Interviewer: The target is a pseudouridine synthase from a Porticoccaceae bacterium, and the binder is a small designed protein of 64 residues.
Target sequence: MDKHSKLASLLTVVTNELHTMGVWQEQQPAPEALASVEPFAVDQLSFTQWLQFIFIPRMNQLIETESPLPQSCSIAPMAEQSFKADGRDFADSAALVAHLAAIDQLLTEC
Starting binder sequence: SNSDYYEFYPIDAFKRLLEKIKEAKKNGESYEKTAKFAIEALKHQYPGNKEADKIIKKLEELLQ

Predicted complex (target, then binder):
Amino acid sequence: MDKHSKLASLLTVVTNELHTMGVWQEQQPAPEALASVEPFAVDQLSFTQWLQFIFIPRMNQLIETESPLPQSCSIAPMAEQSFKADGRDFADSAALVAHLAAIDQLLTEC
Amino acid sequence: SNSDYYEFYPIDAFKRLLEKIKEAKKNGESYEKTAKFAIEALKHQYPGNKEADKIIKKLEELLQ
């Protein structure tokens, strides 16, 4: 299975986990929040909002257009830091962090 | 090659974020979660980078 197909599978798993955690939103954030220029939109979006509305759509676009994928990625540590800062129990977020680590590994491997 | 790298966030974005965090602290606004997040992001995206390390140190000083 090629890297694009593997990524598509992992993005589906992440999407399912966001639903399981109860953090998948039906309502889109304001356009100004989506246009944030700050790292991870940290001034406007939660980390799960950044995943749902920025990261996942962008990766799906690259898959759909058969575009080159990023050659490195390190989002699992950022998710872990964000959930720790929000006081979220580790057991509740551990699966999401593991799936993101799999994406980090996939995109970083040669 | 780095030309195929999806660039999440360059160092300059973190310089701008540092200034926003300083302003938030000066104005009595909440800043600690954002500062801690920025430190972690710099450590993971720019390990061993001297410019990133300077920004990290400044962020750490704001948290003291």
Every structure and every effect on binding discussed here comes from a prediction model, not from a laboratory test. Round one puts arginine in place of Lys15. What does that lysine do beforehand?

Designer: Lys15 sits on the binder's first helix and has no steady contact with the target. The substitution is predicted to improve binding, so Arg15 joins the incumbent. The new side chain doesn't touch the target either, and both residues carry a positive charge, so the contacts don't explain the gain.

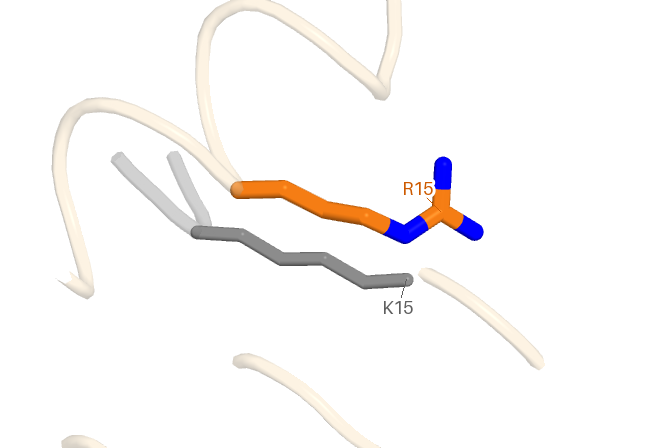
Close-up of arginine in place of the binder's Lys15, with the old side chain gray and the new one orange; no target residue is close enough to be drawn. Only one of the repeated predictions is pictured each time, with dashes for its possible hydrogen bonds; some don't hold up in repeat predictions, and the text doesn't count them.

Interviewer: Next comes aspartate in place of His44. Where is that histidine?

Designer: It is near the end of the binder's second helix, resting against the target's Pro77. The substitution is expected to hurt binding badly: the model no longer places the binder with any confidence. The incumbent keeps His44. A likely reason is that a negatively charged side chain gains little beside a nonpolar proline.

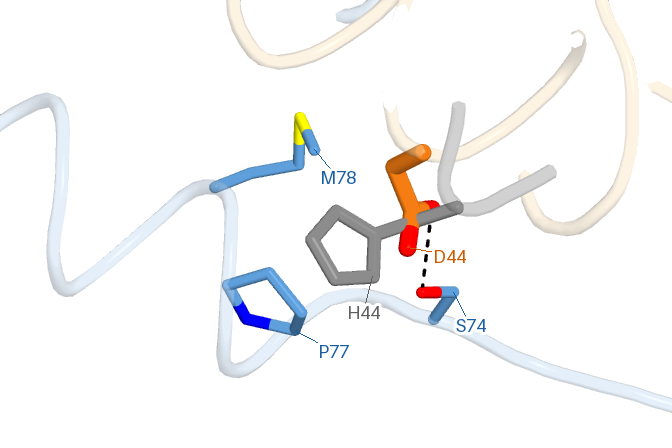
Close-up of aspartate in place of the binder's His44, near the target's Ser74, Pro77 and Met78.

Interviewer: The following round pairs two substitutions, glycine in place of Glu7 and valine in place of Glu40. What are the two glutamates doing?

Designer: Glu7, in the binder's opening loop, has no steady contact. Glu40, on the second helix, lies against the target's Met78 and Gln81. Together the changes are superior by the score, and both are carried forward. Gly7 now forms a backbone-to-backbone hydrogen bond with the target's Ser74, while Val40 keeps the neighbors Glu40 had. Nearby, the binder's Phe8 moves from the target's Phe55 and Cys73 to Ser72, and Tyr9 gives up a hydrogen bond to Trp50. Nonpolar valine probably suits Met78 better than a charged side chain, but the round can't divide the credit.

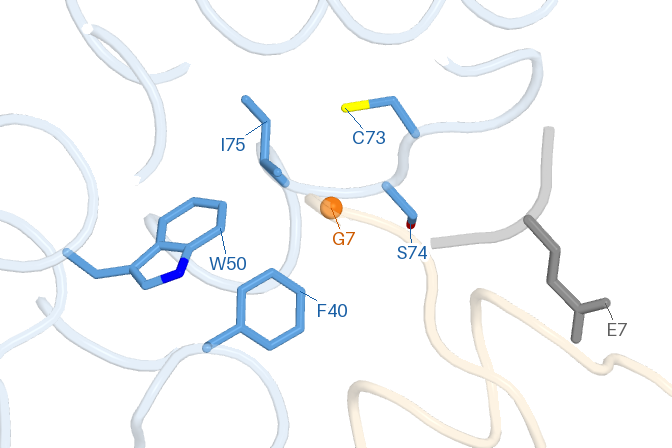
Close-up of glycine in place of the binder's Glu7, with the target's Phe40, Trp50, Cys73, Ser74 and Ile75.

Interviewer: Now histidine in place of Phe37. What does the phenylalanine touch?

Designer: It sits mid-way along the second helix, among the target's Phe40, Val42, Phe47 and Met78. With histidine there, the modelled interaction gets much weaker, and Phe37 stays. His37 still meets Val42 and Met78 and reaches Ser82, but it loses both target phenylalanines. Presumably a smaller, more polar ring is a poor match for such a greasy pocket.

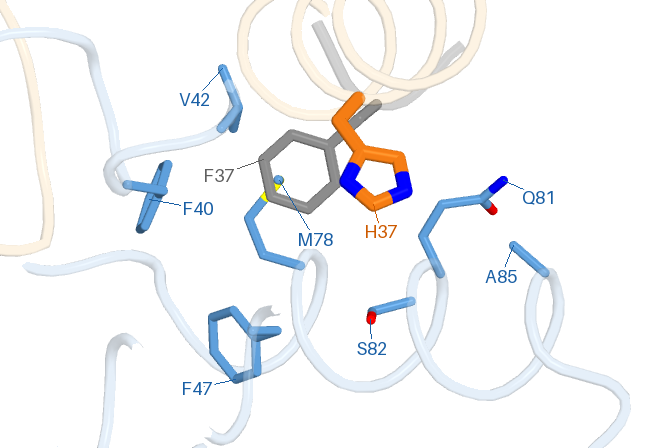
Close-up of histidine in place of the binder's Phe37, with the target's Phe40, Val42, Phe47, Met78, Gln81, Ser82 and Ala85.

Interviewer: The next pair is isoleucine in place of Phe14 and asparagine in place of Arg16. Do both residues face the target?

Designer: Only Phe14 does; it lies on the first helix against the target's Pro39, while Arg16 has no steady contact. The pair is predicted to bind far more weakly than the incumbent, which stands unchanged. Ile14 still meets Pro39, and the binder's Asp4 even gains a salt bridge with the target's Arg58. Losing the aromatic ring may matter, but the contacts don't settle it, nor do they separate the two changes.

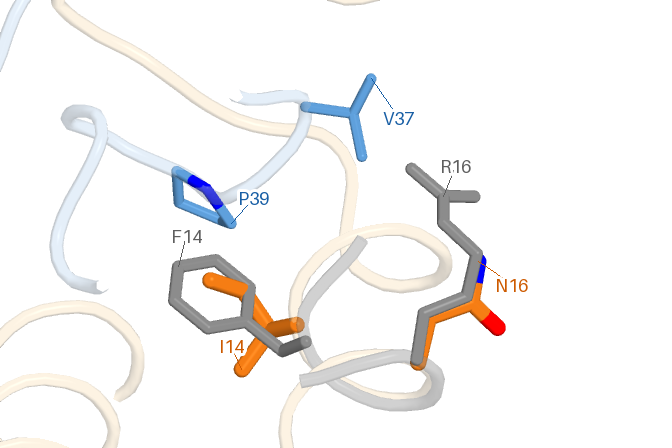
Close-up of isoleucine in place of the binder's Phe14 and asparagine in place of Arg16, with the target's Val37 and Pro39.

Interviewer: Another pair: glutamate in place of Asp12 and isoleucine in place of Thr34. What is there to begin with?

Designer: Asp12, on the first helix, has no steady contact. Thr34, on the second, rests against the target's Val42. This combination is expected to help, and both substitutions enter the incumbent. Glu12 remains clear of the target, and Ile34 keeps to Val42. The larger, fully nonpolar side chain plausibly suits valine better than threonine does, though the two changes weren't tried apart.

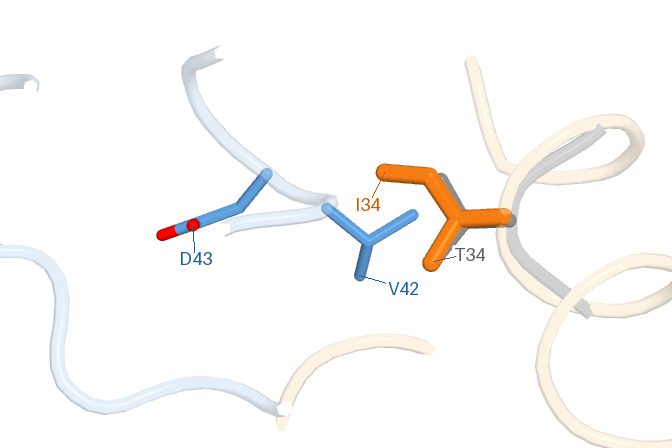
Close-up of isoleucine in place of the binder's Thr34, with the target's Val42 and Asp43.

Interviewer: Two neighbors in the loop change next, tryptophan in place of Phe8 and alanine in place of Tyr9. What do they hold?

Designer: Phe8 lies against the target's Ser72. Tyr9 covers Pro39 and Phe40, and its side chain hydrogen-bonds to the backbone of Phe40. By the score, the double change is inferior by a wide margin, so both aromatics stay. Trp8 still finds Ser72, but Ala9 keeps only Pro39. The tyrosine's lost ring and hydrogen bond probably contribute, although the tryptophan can't be cleared of blame.

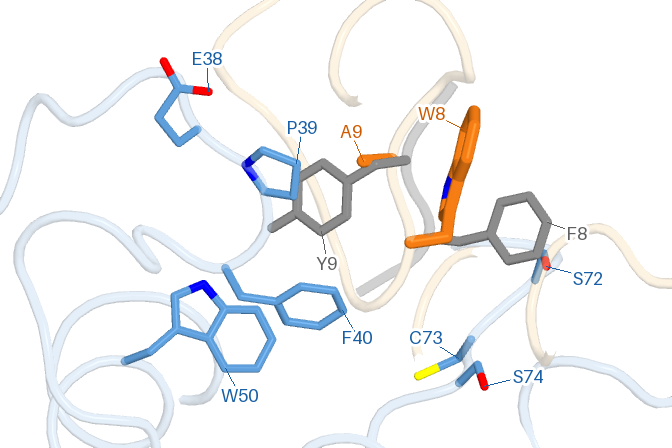
Close-up of tryptophan in place of the binder's Phe8 and alanine in place of Tyr9, with the target's Glu38, Pro39, Phe40, Trp50, Ser72, Cys73 and Ser74.

Interviewer: Alanine in place of Tyr9 returns, this time beside leucine in place of Phe37. Both original residues touch the target's Phe40, don't they?

Designer: They do, and Phe37 also reaches Val42, Phe47 and Met78. This version is predicted to impair binding, plainly though less drastically than the previous pair, and it is set aside. Ala9 again retains only Pro39. Leu37 holds Val42 and Met78 and picks up Gln81 and Ser82, but misses both phenylalanines. Losing aromatic surface at two places is a reasonable explanation; how much each loss costs is unknown.

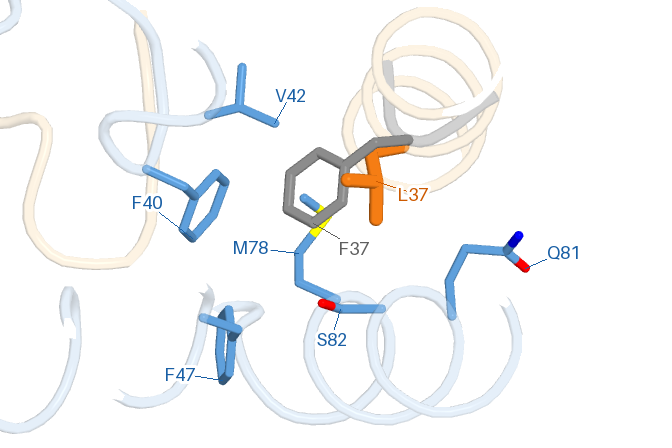
Close-up of leucine in place of the binder's Phe37, with the target's Phe40, Val42, Phe47, Met78, Gln81 and Ser82.

Interviewer: Now tryptophan in place of Tyr6, with isoleucine in place of Leu17. What do the originals contribute?

Designer: Tyr6, in the loop, lies on the target's Arg58, Met59 and Pro70. Leu17, on the first helix, meets Glu38, Pro39 and Val42. The pair is expected to hurt binding severely, so neither change is kept. Oddly, Trp6 gains neighbors, including Trp50 and Phe55, and backbone hydrogen bonds to Ser72 and Ser74. Against that, Ile17 loses Val42, Gly7 loses its bond to Ser74, and Phe37 loses Phe47. Those losses don't fully account for so large a drop.

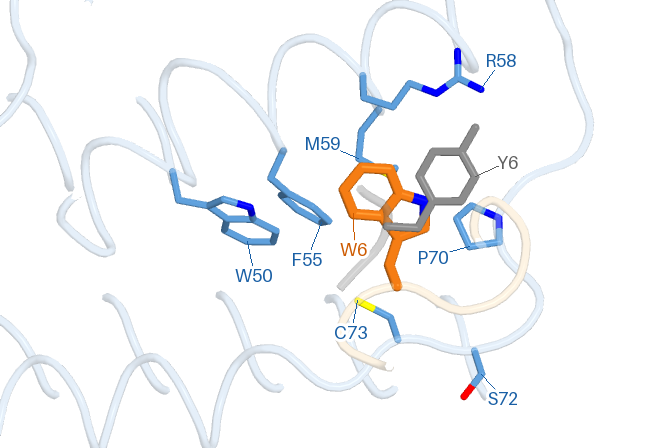
Close-up of tryptophan in place of the binder's Tyr6, with the target's Trp50, Phe55, Arg58, Met59, Pro70, Ser72 and Cys73.

Interviewer: The next round sets isoleucine in place of Phe8 and valine in place of Ala41. Where does Ala41 sit?

Designer: On the second helix, against the target's Met78, while Phe8 is still on Ser72. With both replaced, the binder is predicted to bind much more weakly, and the incumbent holds. Ile8 adds Cys73 and Val41 adds Phe40, yet Gly7's backbone bond to Ser74 disappears. Bulkier valine may crowd a tight spot, but that is only a guess, and the contacts leave the result largely unexplained.

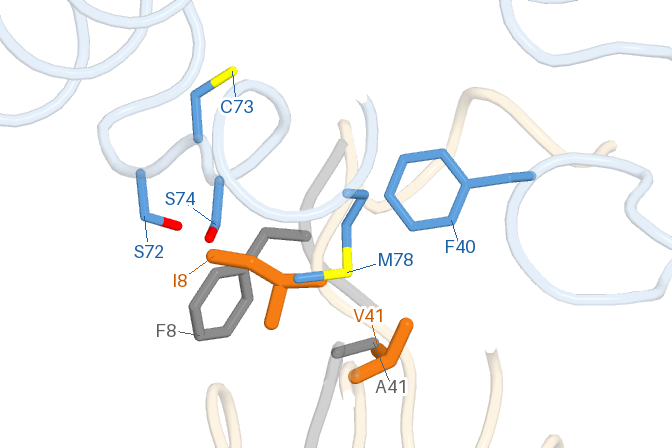
Close-up of isoleucine in place of the binder's Phe8 and valine in place of Ala41, with the target's Phe40, Ser72, Cys73, Ser74 and Met78.

Interviewer: What about arginine in place of Glu23?

Designer: Glu23 is on the first helix, without a steady target contact. Predicted binding is about the same, and the incumbent keeps its glutamate. Arg23 doesn't touch the target either, which fits the lack of effect despite the reversed charge.

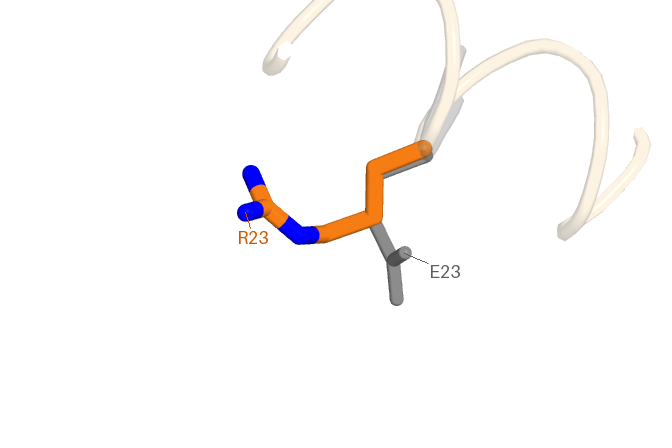
Close-up of arginine in place of the binder's Glu23; no target residue is close enough to be drawn.

Interviewer: Ala41 comes up again, alone this time, with glutamate in its place. What happens against Met78?

Designer: The modelled interaction gets drastically weaker, with no reliable placement of the binder left to inspect. Ala41 stays. The likely problem is a larger, charged side chain facing nonpolar Met78.

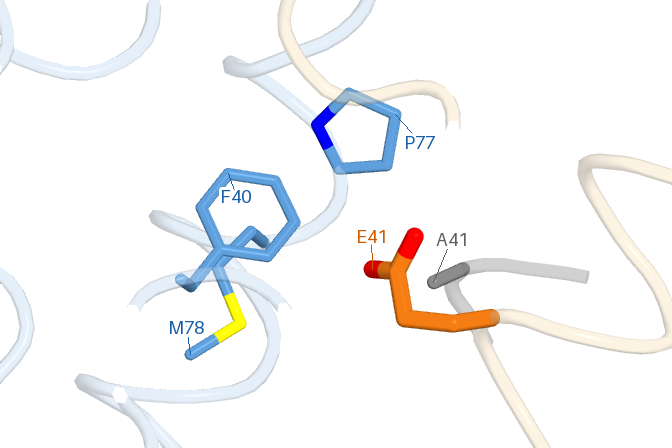
Close-up of glutamate in place of the binder's Ala41, with the target's Phe40, Pro77 and Met78.

Interviewer: Next, lysine in place of Tyr5 and tyrosine in place of Leu17. Is Tyr5 much involved?

Designer: Hardly; it only grazes the target's Trp50, whereas Leu17 is seated on Glu38, Pro39 and Val42. The pair is inferior by the score, and by a lot, so it goes no further. Lys5 has no steady contact, Tyr17 lets go of Pro39, and the binder's Lys20 loses its salt bridge with the target's Asp43. A bulkier, more polar residue at 17 may disturb that patch, though Lys5 changes at the same time.

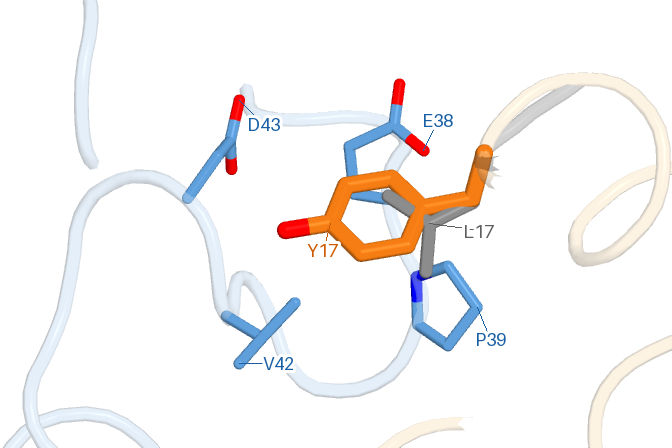
Close-up of tyrosine in place of the binder's Leu17, with the target's Glu38, Pro39, Val42 and Asp43.

Interviewer: Then glutamate in place of Gly7 and phenylalanine in place of Leu17. What is at stake?

Designer: Gly7's backbone hydrogen bond to Ser74, and Leu17's same nonpolar seat. The combination is expected to bind far more weakly, and the incumbent is unchanged. Glu7 makes no steady contact, so the bond to Ser74 is gone. Phe17 touches everything Leu17 did, but the whole binder shifts and Lys20 again loses Asp43. Phenylalanine's extra bulk could be behind the shift; the glutamate could be too.

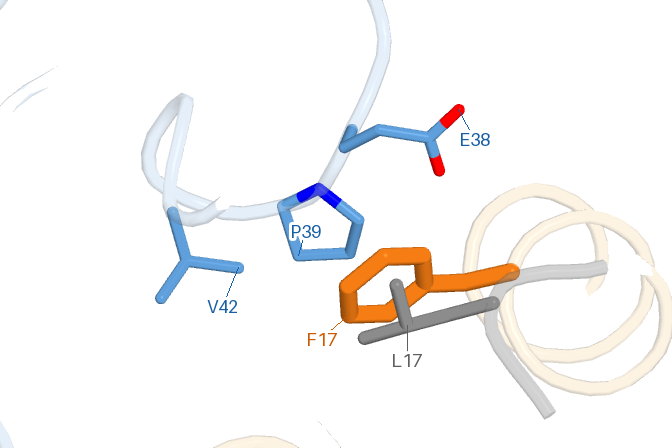
Close-up of phenylalanine in place of the binder's Leu17, with the target's Glu38, Pro39 and Val42.

Interviewer: Tyrosine in place of Leu17 is tried once more, now with phenylalanine in place of Tyr5. How does that compare?

Designer: The starting contacts are as before, and binding is again predicted to suffer heavily. Neither change is adopted. Phe5 has no steady contact, Tyr17 keeps only Val42, and the Lys20 salt bridge with Asp43 is lost once more. Tyrosine's size and polarity look like a poor fit at 17, an inference strengthened by two different partners at position 5.

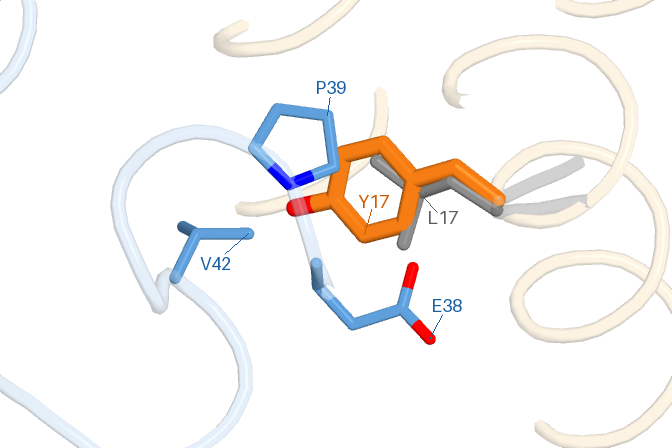
Close-up of tyrosine in place of the binder's Leu17, with the target's Glu38, Pro39 and Val42.

Interviewer: And histidine in place of Tyr46?

Designer: Tyr46 lies in the loop after the second helix, away from the target. The substitution makes no real difference to predicted binding, and Tyr46 remains. His46 makes no steady contact either, so a flat result is unsurprising.

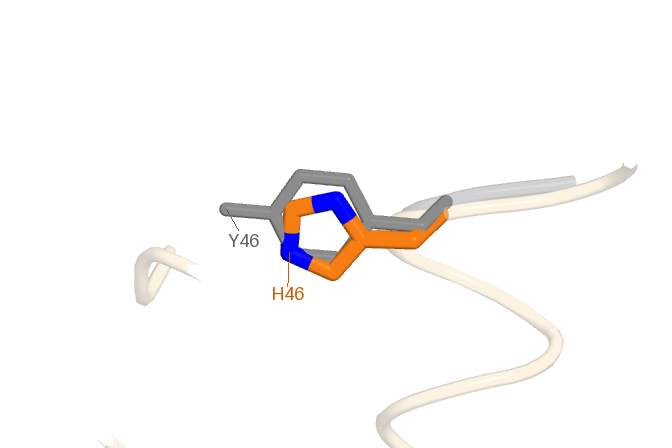
Close-up of histidine in place of the binder's Tyr46; no target residue is close enough to be drawn.

Interviewer: Tyr6 is back, alone, with asparagine in its place. What becomes of its contacts with Arg58, Met59 and Pro70?

Designer: Binding is predicted to be plainly weaker, so the tyrosine stays. Asn6 keeps Pro70 and gains a hydrogen bond to the backbone of Ser72, but gives up Arg58 and Met59, and Gly7 loses its bond to Ser74. The small polar side chain probably can't replace the tyrosine's aromatic surface.

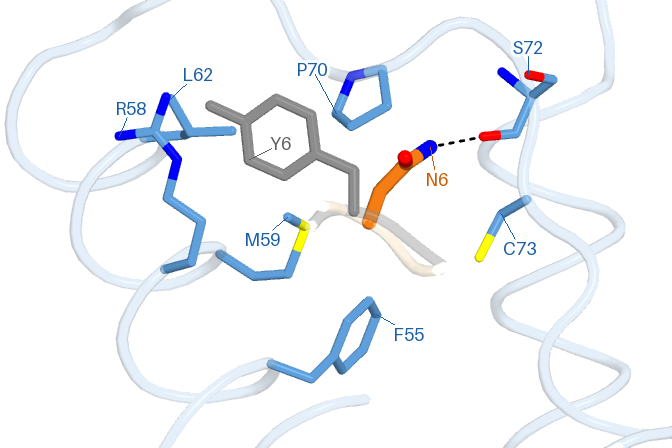
Close-up of asparagine in place of the binder's Tyr6, with the target's Phe55, Arg58, Met59, Leu62, Pro70, Ser72 and Cys73.

Interviewer: Next, phenylalanine in place of Ala13 and methionine in place of Val40. What do those residues touch?

Designer: Ala13, on the first helix, meets the target's Pro39; Val40 meets Met78 and Gln81. The pair is expected to hurt binding greatly, with no trustworthy placement of the binder, and the incumbent stands. Phenylalanine is much larger than alanine and may not fit against Pro39, but methionine could share the blame.

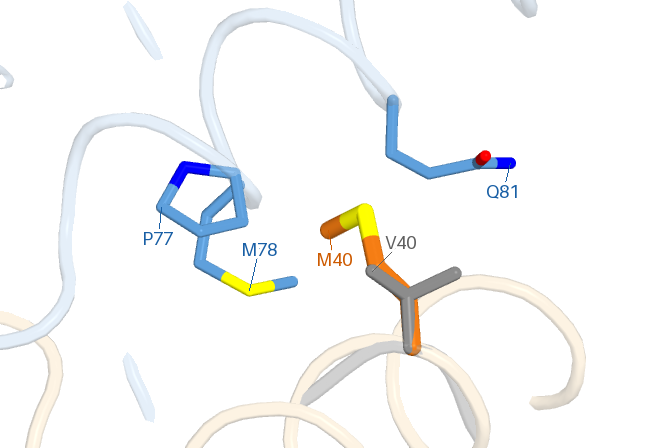
Close-up of methionine in place of the binder's Val40, laid onto the earlier design's pose, with the target's Pro77, Met78 and Gln81.

Interviewer: Which design comes out on top, then?

Designer: The incumbent after the sixth round, carrying Gly7, Glu12, Arg15, Ile34 and Val40. It is predicted to bind far better than the starting design.
Final binder sequence: SNSDYYGFYPIEAFRRLLEKIKEAKKNGESYEKIAKFAIVALKHQYPGNKEADKIIKKLEELLQ

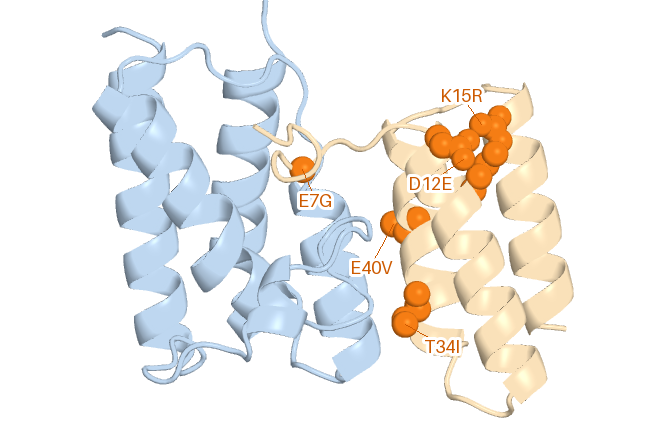
The whole final complex, with the target pale blue, the binder pale orange and the side chains that differ from the start shown as orange spheres.

Interviewer: What does this target want from a binder?

Designer: The predictions favor a nonpolar second helix. Phenylalanine at 37 suits the pocket formed by the target's Phe40, Val42, Phe47 and Met78; histidine alone fails there, and leucine does poorly in a pair. Position 41 favors small alanine, with glutamate clearly unwelcome. Valine at 40 and isoleucine at 34 both arrive in improving pairs, so their own shares are unproven. At 44, histidine is favored over aspartate beside Pro77.

On the first helix, leucine at 17 looks best against Pro39 and Val42: isoleucine, phenylalanine and tyrosine all appear in losing pairs. Phe14 and Ala13 also seem worth keeping, on paired evidence only. Lys20 and Lys33 face acidic target residues, Glu38 and Asp43 for one and Asp86 for the other. Those matched charges make sense, though neither lysine is ever varied.

In the loop, tyrosine at 6 is favored over asparagine, and Tyr9 and Phe8 look valuable, again from pairs. Glycine at 7 goes with a backbone bond to Ser74.

What to avoid is negative charge near Met78 and Pro77, and added bulk where the fit already looks close. More contacts don't guarantee a better prediction, as the tryptophan at 6 shows. Positions away from the target, such as 23 and 46, appear tolerant, yet 15 improves the prediction without touching anything, for reasons the model doesn't reveal.